# A nanobody interface with YoaB

The target was YoaB, a protein of the RutC family. Its modelled binding site spanned a helix face, parts of several strands and the neighbouring loops.

Target sequence: MTIVRIDAEARWSDVVIHNNTLYYTGVPENLDADAFEQTANTLAQIDAVLEKQGSNKSSILDATIFLADKNDFAAMNKAWDAWVVAGHAPVRCTVQAGLMNPKYKVEIKIVAAV

Starting nanobody: EVQLVESGGGVVQPGRSLRLSCAASGFYVSSSAFSWVRQAPGKGLEWIGDIYSLGALDYNPSLKSLVTISRDDSTNTLYLQMNSLRAEDTAIYYCAKRHKHFPGLFSLWGKGTLVTVSS

Co-folded model of the target and the binder:
């Protein structure tokens, strides 16, 4: 199957699709907001990316959540729990990590079926 | 080619309105956040406002009543509407694509469009 790259730049592509599988990293745009609002913002962007490809959040296979501060775990989960579809949660890993943008409280990397 | 091109600048009288355009090529405007920024003669850069990938807006509070940012996904173009223009609004106006990895850096700038407000 052909590799499709959407909004490719020199160092990265925004979206990559191969073998009916979509790869994407979401980051918040509301840089002054708290972890709850940044998570909700990031999840909304993920929804939009999947919708453009005829997919949806029930087709997410794997989600890796990076938190700048582990104390934001509950706030992140509040946004996640309001968004996730019962019975269709992806494989999920949550880790604390130094994020390269100091205003990011969260980043979410996904792999989804399309 | 990946680029941003501003247009719509020119000489306008005080009190008038002007709409600037920022045409994007090589990527979709709906997949990123963008800023409008201006630089008056002899001054530093002044942030005007942001448009997020899903359309949410954030403005410099001192300019919020005078400007409106919008986007047309079908033409892949951003707009800056400016109203009640004053001499101090004379500047080069830029649109810039926000850098996904560095909040204080833009990954792509337009060349700018000059707006001169004079009677």
């Amino acid at each position: 199957m052909t590799i499709v790259r959407i909004d490719a730049e020199a160092r990265w592509s925004d979206v990559v699709i191969h073998n009916n599988t979509l790869y994407y990293t979401g980051v918040p745009e509301n840089l002054d907001a708290d972890a709850f609002e940044q998570t909700a913002n990031t999840l909304a962007q993920i929804d939009a990316v999947l919708e453009k490809q005829g997919s949806n959040k029930s087709s997410i296979l794997d989600a890796t959540i990076f938190l700048a501060d582990k104390n934001d775990f509950a706030a992140m989960n509040k946004a996640w729990d309001a968004w996730v579809v019962a019975g269709h949660a992806p494989v999920r890993c949550t880790v604390q990590a130094g994020l390269m943008n100091p205003k990011y409280k969260v980043e979410i990397k996904i792999v989804a079926a399309v | 080619e990946v680029q941003l091109v501003e247009s719509g600048g020119g000489v306008v009288q005080p009190g008038r309105s002007l709409r600037l355009s920022c045409a994007a090529s090589g990527f979709y405007v709906s997949s990123s956040a963008f800023s409008w920024v201006r630089q008056a003669p002899g001054k530093g850069l002044e942030w005007i406002g942001d448009i997020y990938s899903l359309g949410a807006l954030d403005y410099n509070p001192s300019l919020k009543s005078l400007v409106t940012i919008s986007r047309d996904d079908s033409t892949n173009t951003l707009y800056l509407q400016m109203n009640s223009l004053r001499a101090e609004d004379t500047a080069i106006y830029y649109c810039a694509k926000r850098h996904k990895h560095f909040p204080g850096l833009f990954s792509l700038w337009g060349k700018g469009t000059l707006v001169t407000v004079s009677s």

All structures and changes in binding were computed, and none was checked by experiment. Numbering runs sequentially along each chain, without an antibody scheme. Every edit was made in the binder, and each variant was built from and compared with the incumbent, the best design up to that point.

## CDR1, CDR2 and the acidic loops

For the Y28G variant, predicted affinity held steady. Binder Y28, in CDR1, had rested against target I6 and made a backbone hydrogen bond to target D7, whereas glycine only grazed D7. The contacts did not explain why this loss was tolerated. The starting design remained the incumbent.

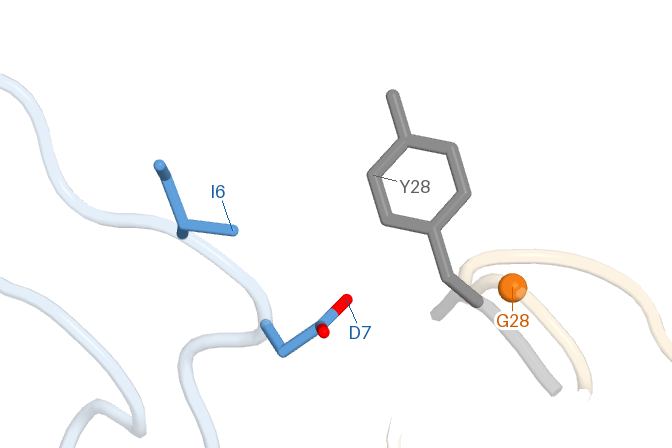
Y28G beside target I6 and D7, with the old side chain in gray, the new one in orange and target residues in blue. Only one of the repeated predictions is pictured each time, with dashes for its possible hydrogen bonds; the discussion ignores those that don't recur across predictions.

With S53L, the binder's modelled hold on the target loosened. In CDR2, serine had hydrogen-bonded to target E29 through both backbone and side chain. Leucine kept the backbone bond and met target Q45, while binder S107 gained a hydrogen bond to target E9. These additions apparently could not replace the hydroxyl's bond.

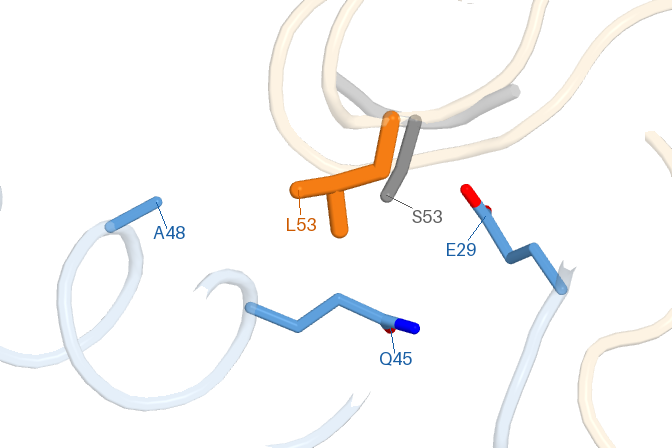
S53L with target E29, Q45 and A48.

With S32D/H99T, the binder was predicted to grip the target worse. In CDR1, S32 had only brushed target E29, and aspartate brought a negative charge near target D7. In CDR3, threonine preserved histidine's contact with target W12. Binder S31 also gained a hydrogen bond to target K52. Repulsion was a plausible cause, although the edits were not separated.

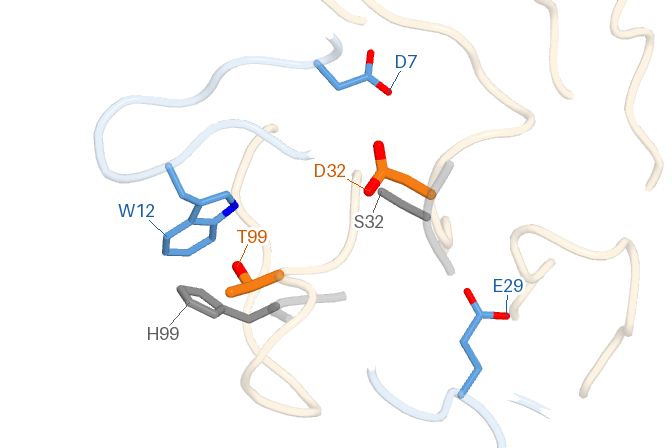
S32D/H99T with target D7, W12 and E29.

The computed outcome for F27K, relative to the incumbent, was a wash. Lysine kept this CDR1 position against target D7 and added a salt bridge to it, while binder H101 gained backbone hydrogen bonds to target N101 and Y104. The cost of taking charged groups out of water may have offset these gains.

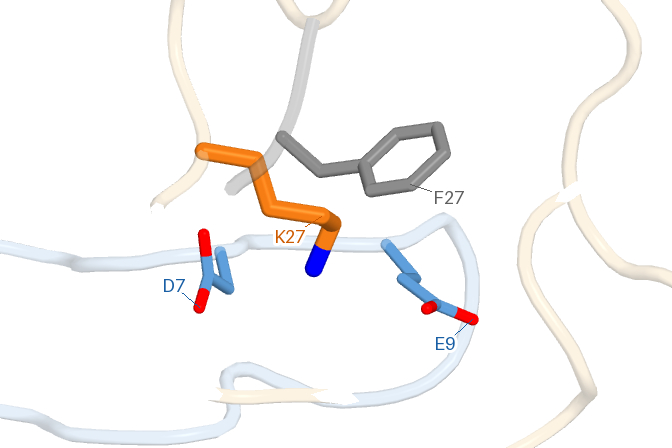
F27K beside target D7 and E9.

Judged against the incumbent, the A33K/F102L variant's predicted hold was far looser. A33 in CDR1 had lain against target E29, and F102 in CDR3 had skimmed target N101. The variant could not be placed reliably on the target, so neither edit could be singled out.

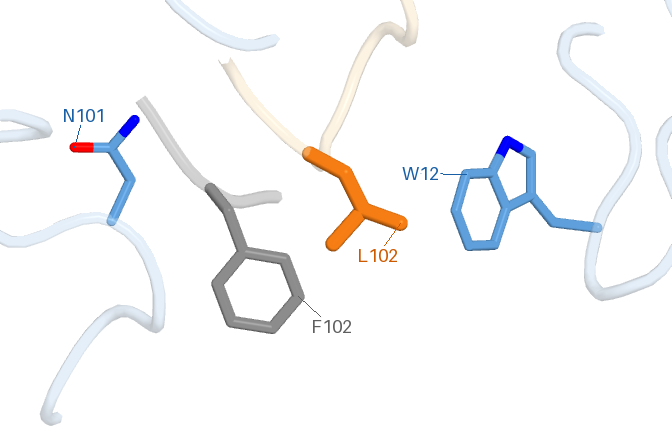
The F102L edit with target W12 and N101.

## The helix face and the nearby loop

For the S31L variant, predicted affinity improved. This CDR1 position exchanged a hydrogen bond to target D7 for packing against A48, V49 and K52 on the target helix. Those small nonpolar side chains and lysine's hydrocarbon stem probably suited leucine. Binder L54 also reached target N41, and binder K97 formed a salt bridge with D7. S31L was carried forward.

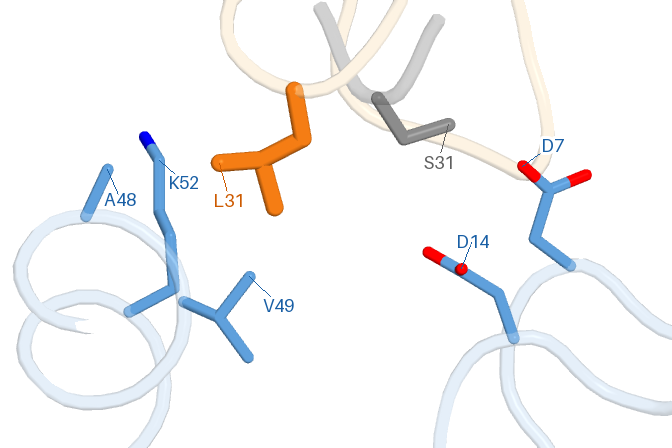
S31L among target D7, D14, A48, V49 and K52.

With Y52D, the binder's computed hold loosened. The CDR2 tyrosine had leaned on target E29. Aspartate still touched it, but set one carboxylate beside another, which probably caused repulsion.

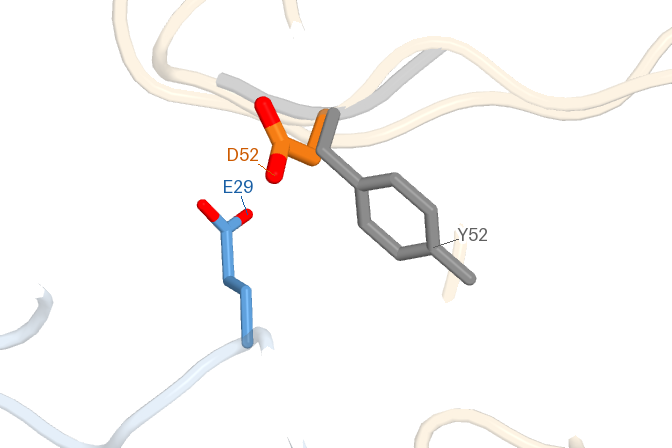
Y52D next to target E29.

With L54H, the binder was expected to grip the target far worse. This CDR2 leucine had covered N41, A44 and Q45 on the target helix. A polar, rigid ring may have fitted that surface poorly, but the variant gave no trustworthy binding geometry to inspect.

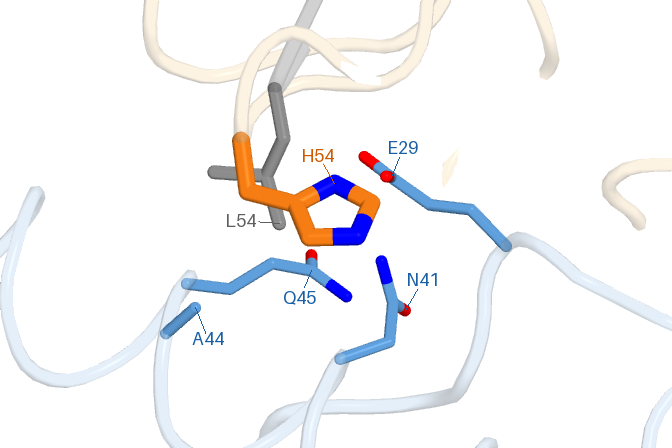
L54H with target E29, N41, A44 and Q45.

The predicted outcome for S30T/L31A, compared with the incumbent, was a large loss. Binder position 30 stayed in marginal contact with target K52. Alanine at 31 gave up leucine's helix packing and only brushed target D7 and D14, while binder L54 lost target N41. Shortening L31 was the likelier cause, though it was not tested alone.

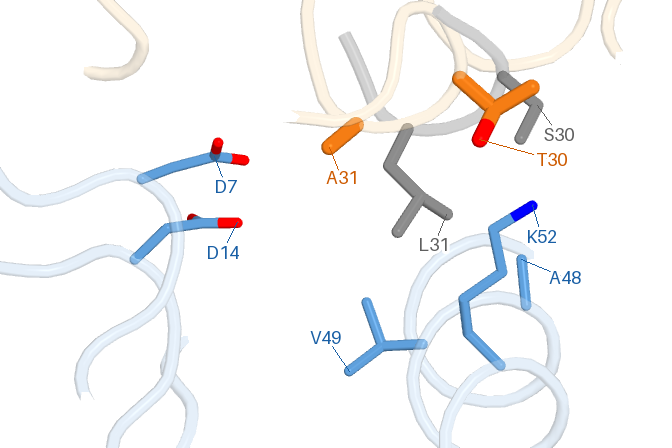
S30T/L31A with target D7, D14, A48, V49 and K52.

Set against the incumbent, the L31T/A33K variant's modelled hold was far looser. Threonine also surrendered the helix packing, making only glancing contact with target D14 and V49. Lysine at 33, like alanine before it, scarcely met target E29. The lost nonpolar contact offered one explanation, but A33K could have contributed too.

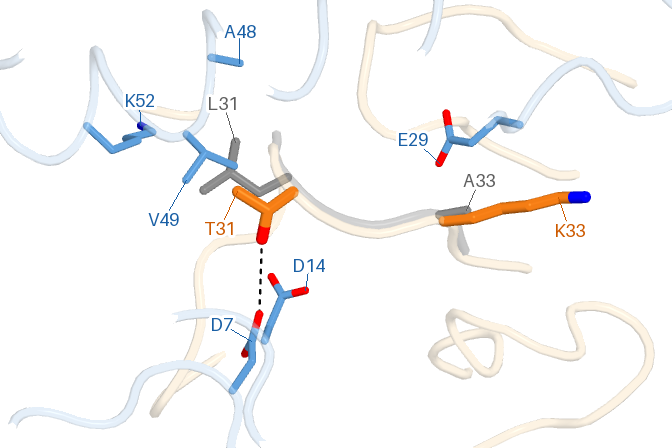
L31T/A33K with target D7, D14, E29, A48, V49 and K52.

## CDR3 and target W12

For the H99Y variant, computed affinity was essentially level. Tyrosine retained histidine's contact with target W12 and extended to target E9, while binder K100 picked up target Y24. Either ring seemed adequate here, and the edit was not kept.

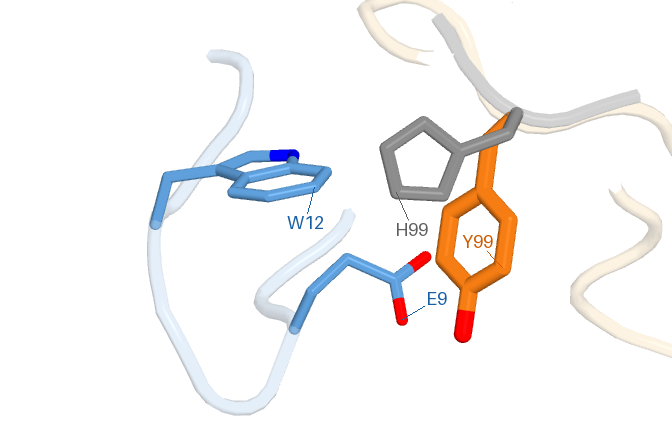
H99Y beside target E9 and W12.

With H101F, the binder's predicted hold tightened. Histidine had rested on target W12. Phenylalanine lay against both W12 and target V27, with backbone hydrogen bonds to target N101 and Y104. Neighbouring binder F102 settled onto target M100 and N101, although binder L54 lost target N41. The larger, nonpolar ring probably seated CDR3 better on this hydrophobic patch. H101F joined S31L in the incumbent.

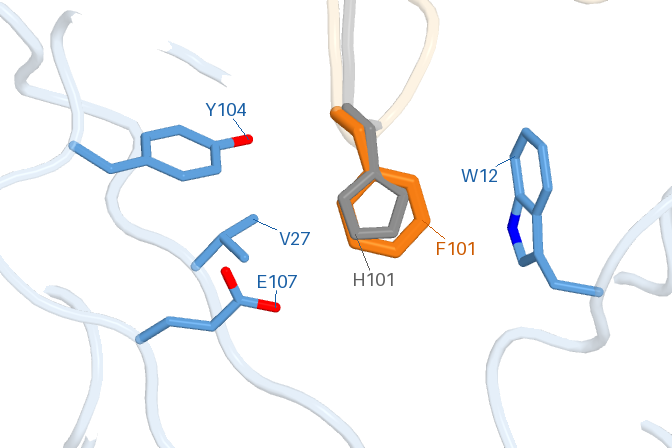
H101F among target W12, V27, Y104 and E107.

## Around target E29

With Y52F, the binder was predicted to grip about as well as before. Both rings lay against target E29, suggesting that the tyrosine hydroxyl contributed little. The incumbent kept Y52.

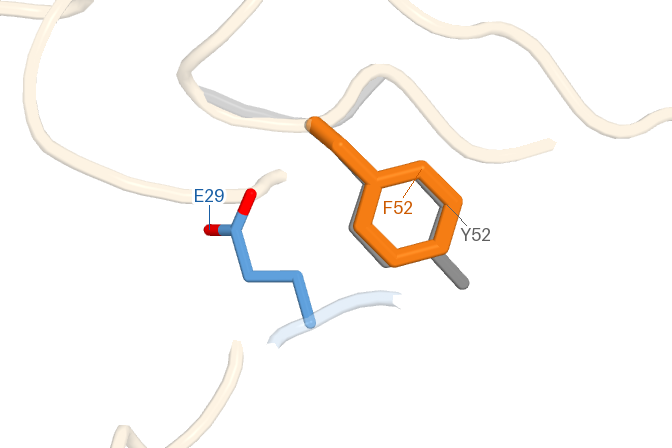
Y52F next to target E29.

The computed outcome for S53H, relative to the incumbent, was a loss. Histidine kept the backbone bond to target E29 and both touched and hydrogen-bonded to target Q45, but serine's side-chain bond to E29 disappeared. As with leucine, contact with the helix seemed a poor trade for that bond.

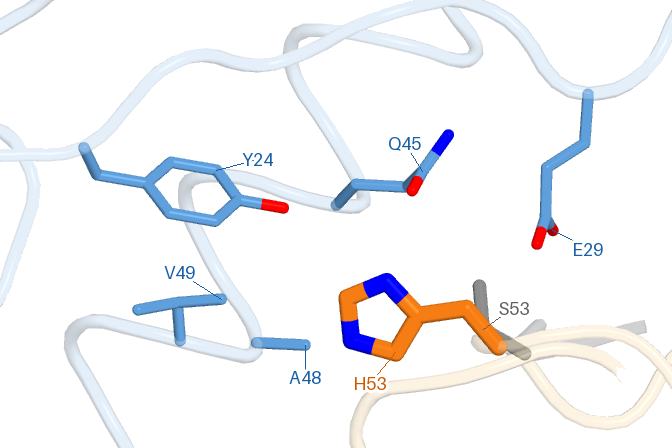
S53H with target Y24, E29, Q45, A48 and V49.

Judged against the incumbent, the A33L variant's predicted hold was neither firmer nor looser. Both residues only skimmed target E29, so the added bulk apparently found nothing useful to cover. Alanine stayed.

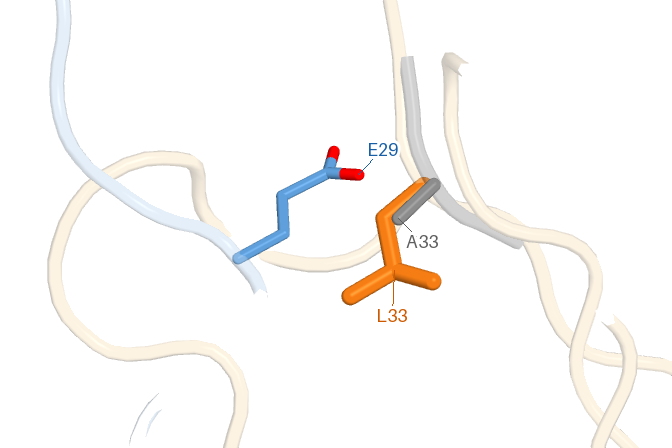
A33L near target E29.

## The CDR1 and CDR3 surfaces

For the S32H variant, modelled affinity held steady. Serine had lightly touched target D7 and E29, whereas histidine pressed against D7 and hydrogen-bonded to it. The position evidently had room for a ring, but the contacts did not reveal why no benefit followed. The incumbent was unchanged.

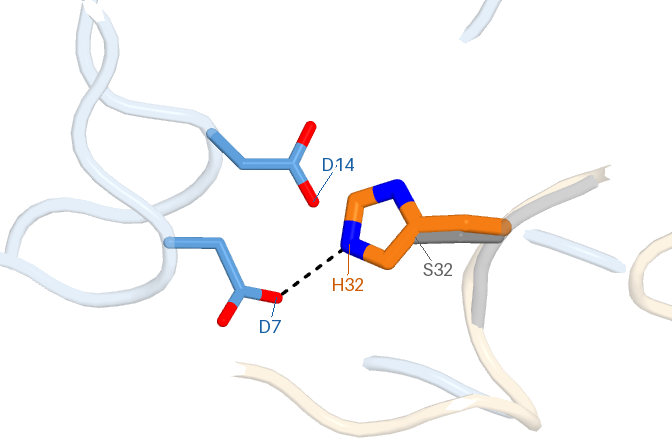
S32H beside target D7 and D14.

With F101I, the binder's predicted hold loosened greatly. Isoleucine kept the backbone bond to target N101 but lost the bond to target Y104 and the packing against target W12 and V27. Binder F102 also came away from N101. Hydrophobicity alone seemed insufficient, as a branched side chain could not reproduce the reach and flat face of a ring.

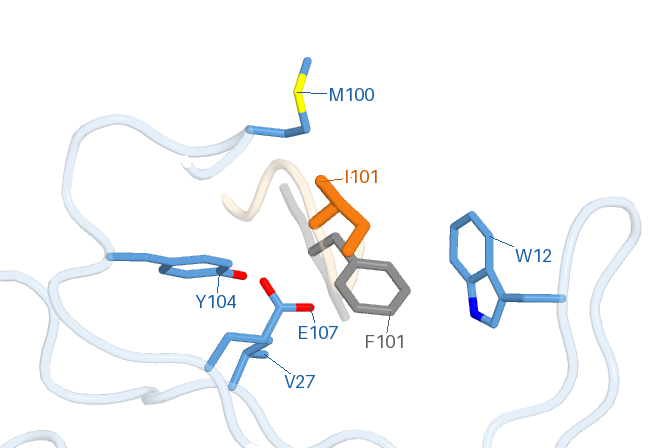
F101I among target W12, V27, M100, Y104 and E107.

With F27H/G104D, the binder was predicted to grip the target better. In CDR1, histidine preserved phenylalanine's packing against target D7 and added a hydrogen bond to the backbone of target A8. Binder L31 also gained contact with D7. Binder position 104, in CDR3, made no lasting target contact before or after. The new bond may have helped, but an indirect effect of aspartate could not be excluded. Both edits were kept.

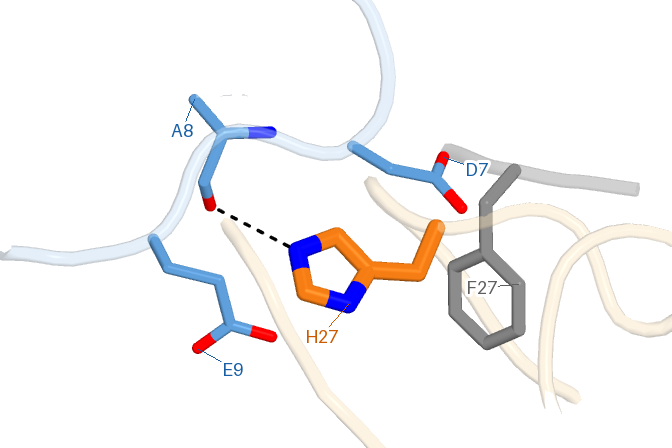
The F27H edit with target D7, A8 and E9.

## The whole interface

The best design overall carried F27H/S31L/H101F/G104D, and its predicted binding was far better than that of the starting nanobody.

Final sequence: EVQLVESGGGVVQPGRSLRLSCAASGHYVSLSAFSWVRQAPGKGLEWIGDIYSLGALDYNPSLKSLVTISRDDSTNTLYLQMNSLRAEDTAIYYCAKRHKFFPDLFSLWGKGTLVTVSS

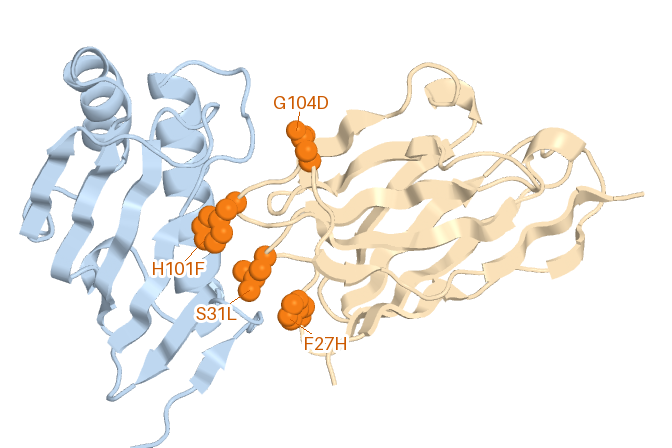
The final complex, with the target in pale blue, the binder in pale orange and the side chains changed by F27H/S31L/H101F/G104D as orange spheres.

In CDR3, the predictions favored a nonpolar aromatic ring at binder position 101, against target W12 and V27, and accepted either histidine or tyrosine at 99. Binder F102 covered target M100 and N101. Binder K97 and K100 formed salt bridges with target E9 and D14, respectively, although neither lysine was varied.

In CDR1, they favored leucine at 31. Its advantage first came with helix packing, though its clear contact in the final model was with target D7. Histidine at 27 was favored in combination with aspartate at 104. In CDR2, they favored an aromatic ring at 52 and a small hydrogen-bonding serine at 53, both facing target E29, with leucine at 54 against the helix.

The predictions disfavored bulk at binder position 53, histidine at 54, isoleucine at 101, and the paired edits that shortened L31 or put lysine at 33. They also went against variants that placed an acidic side chain close to target D7 or E29.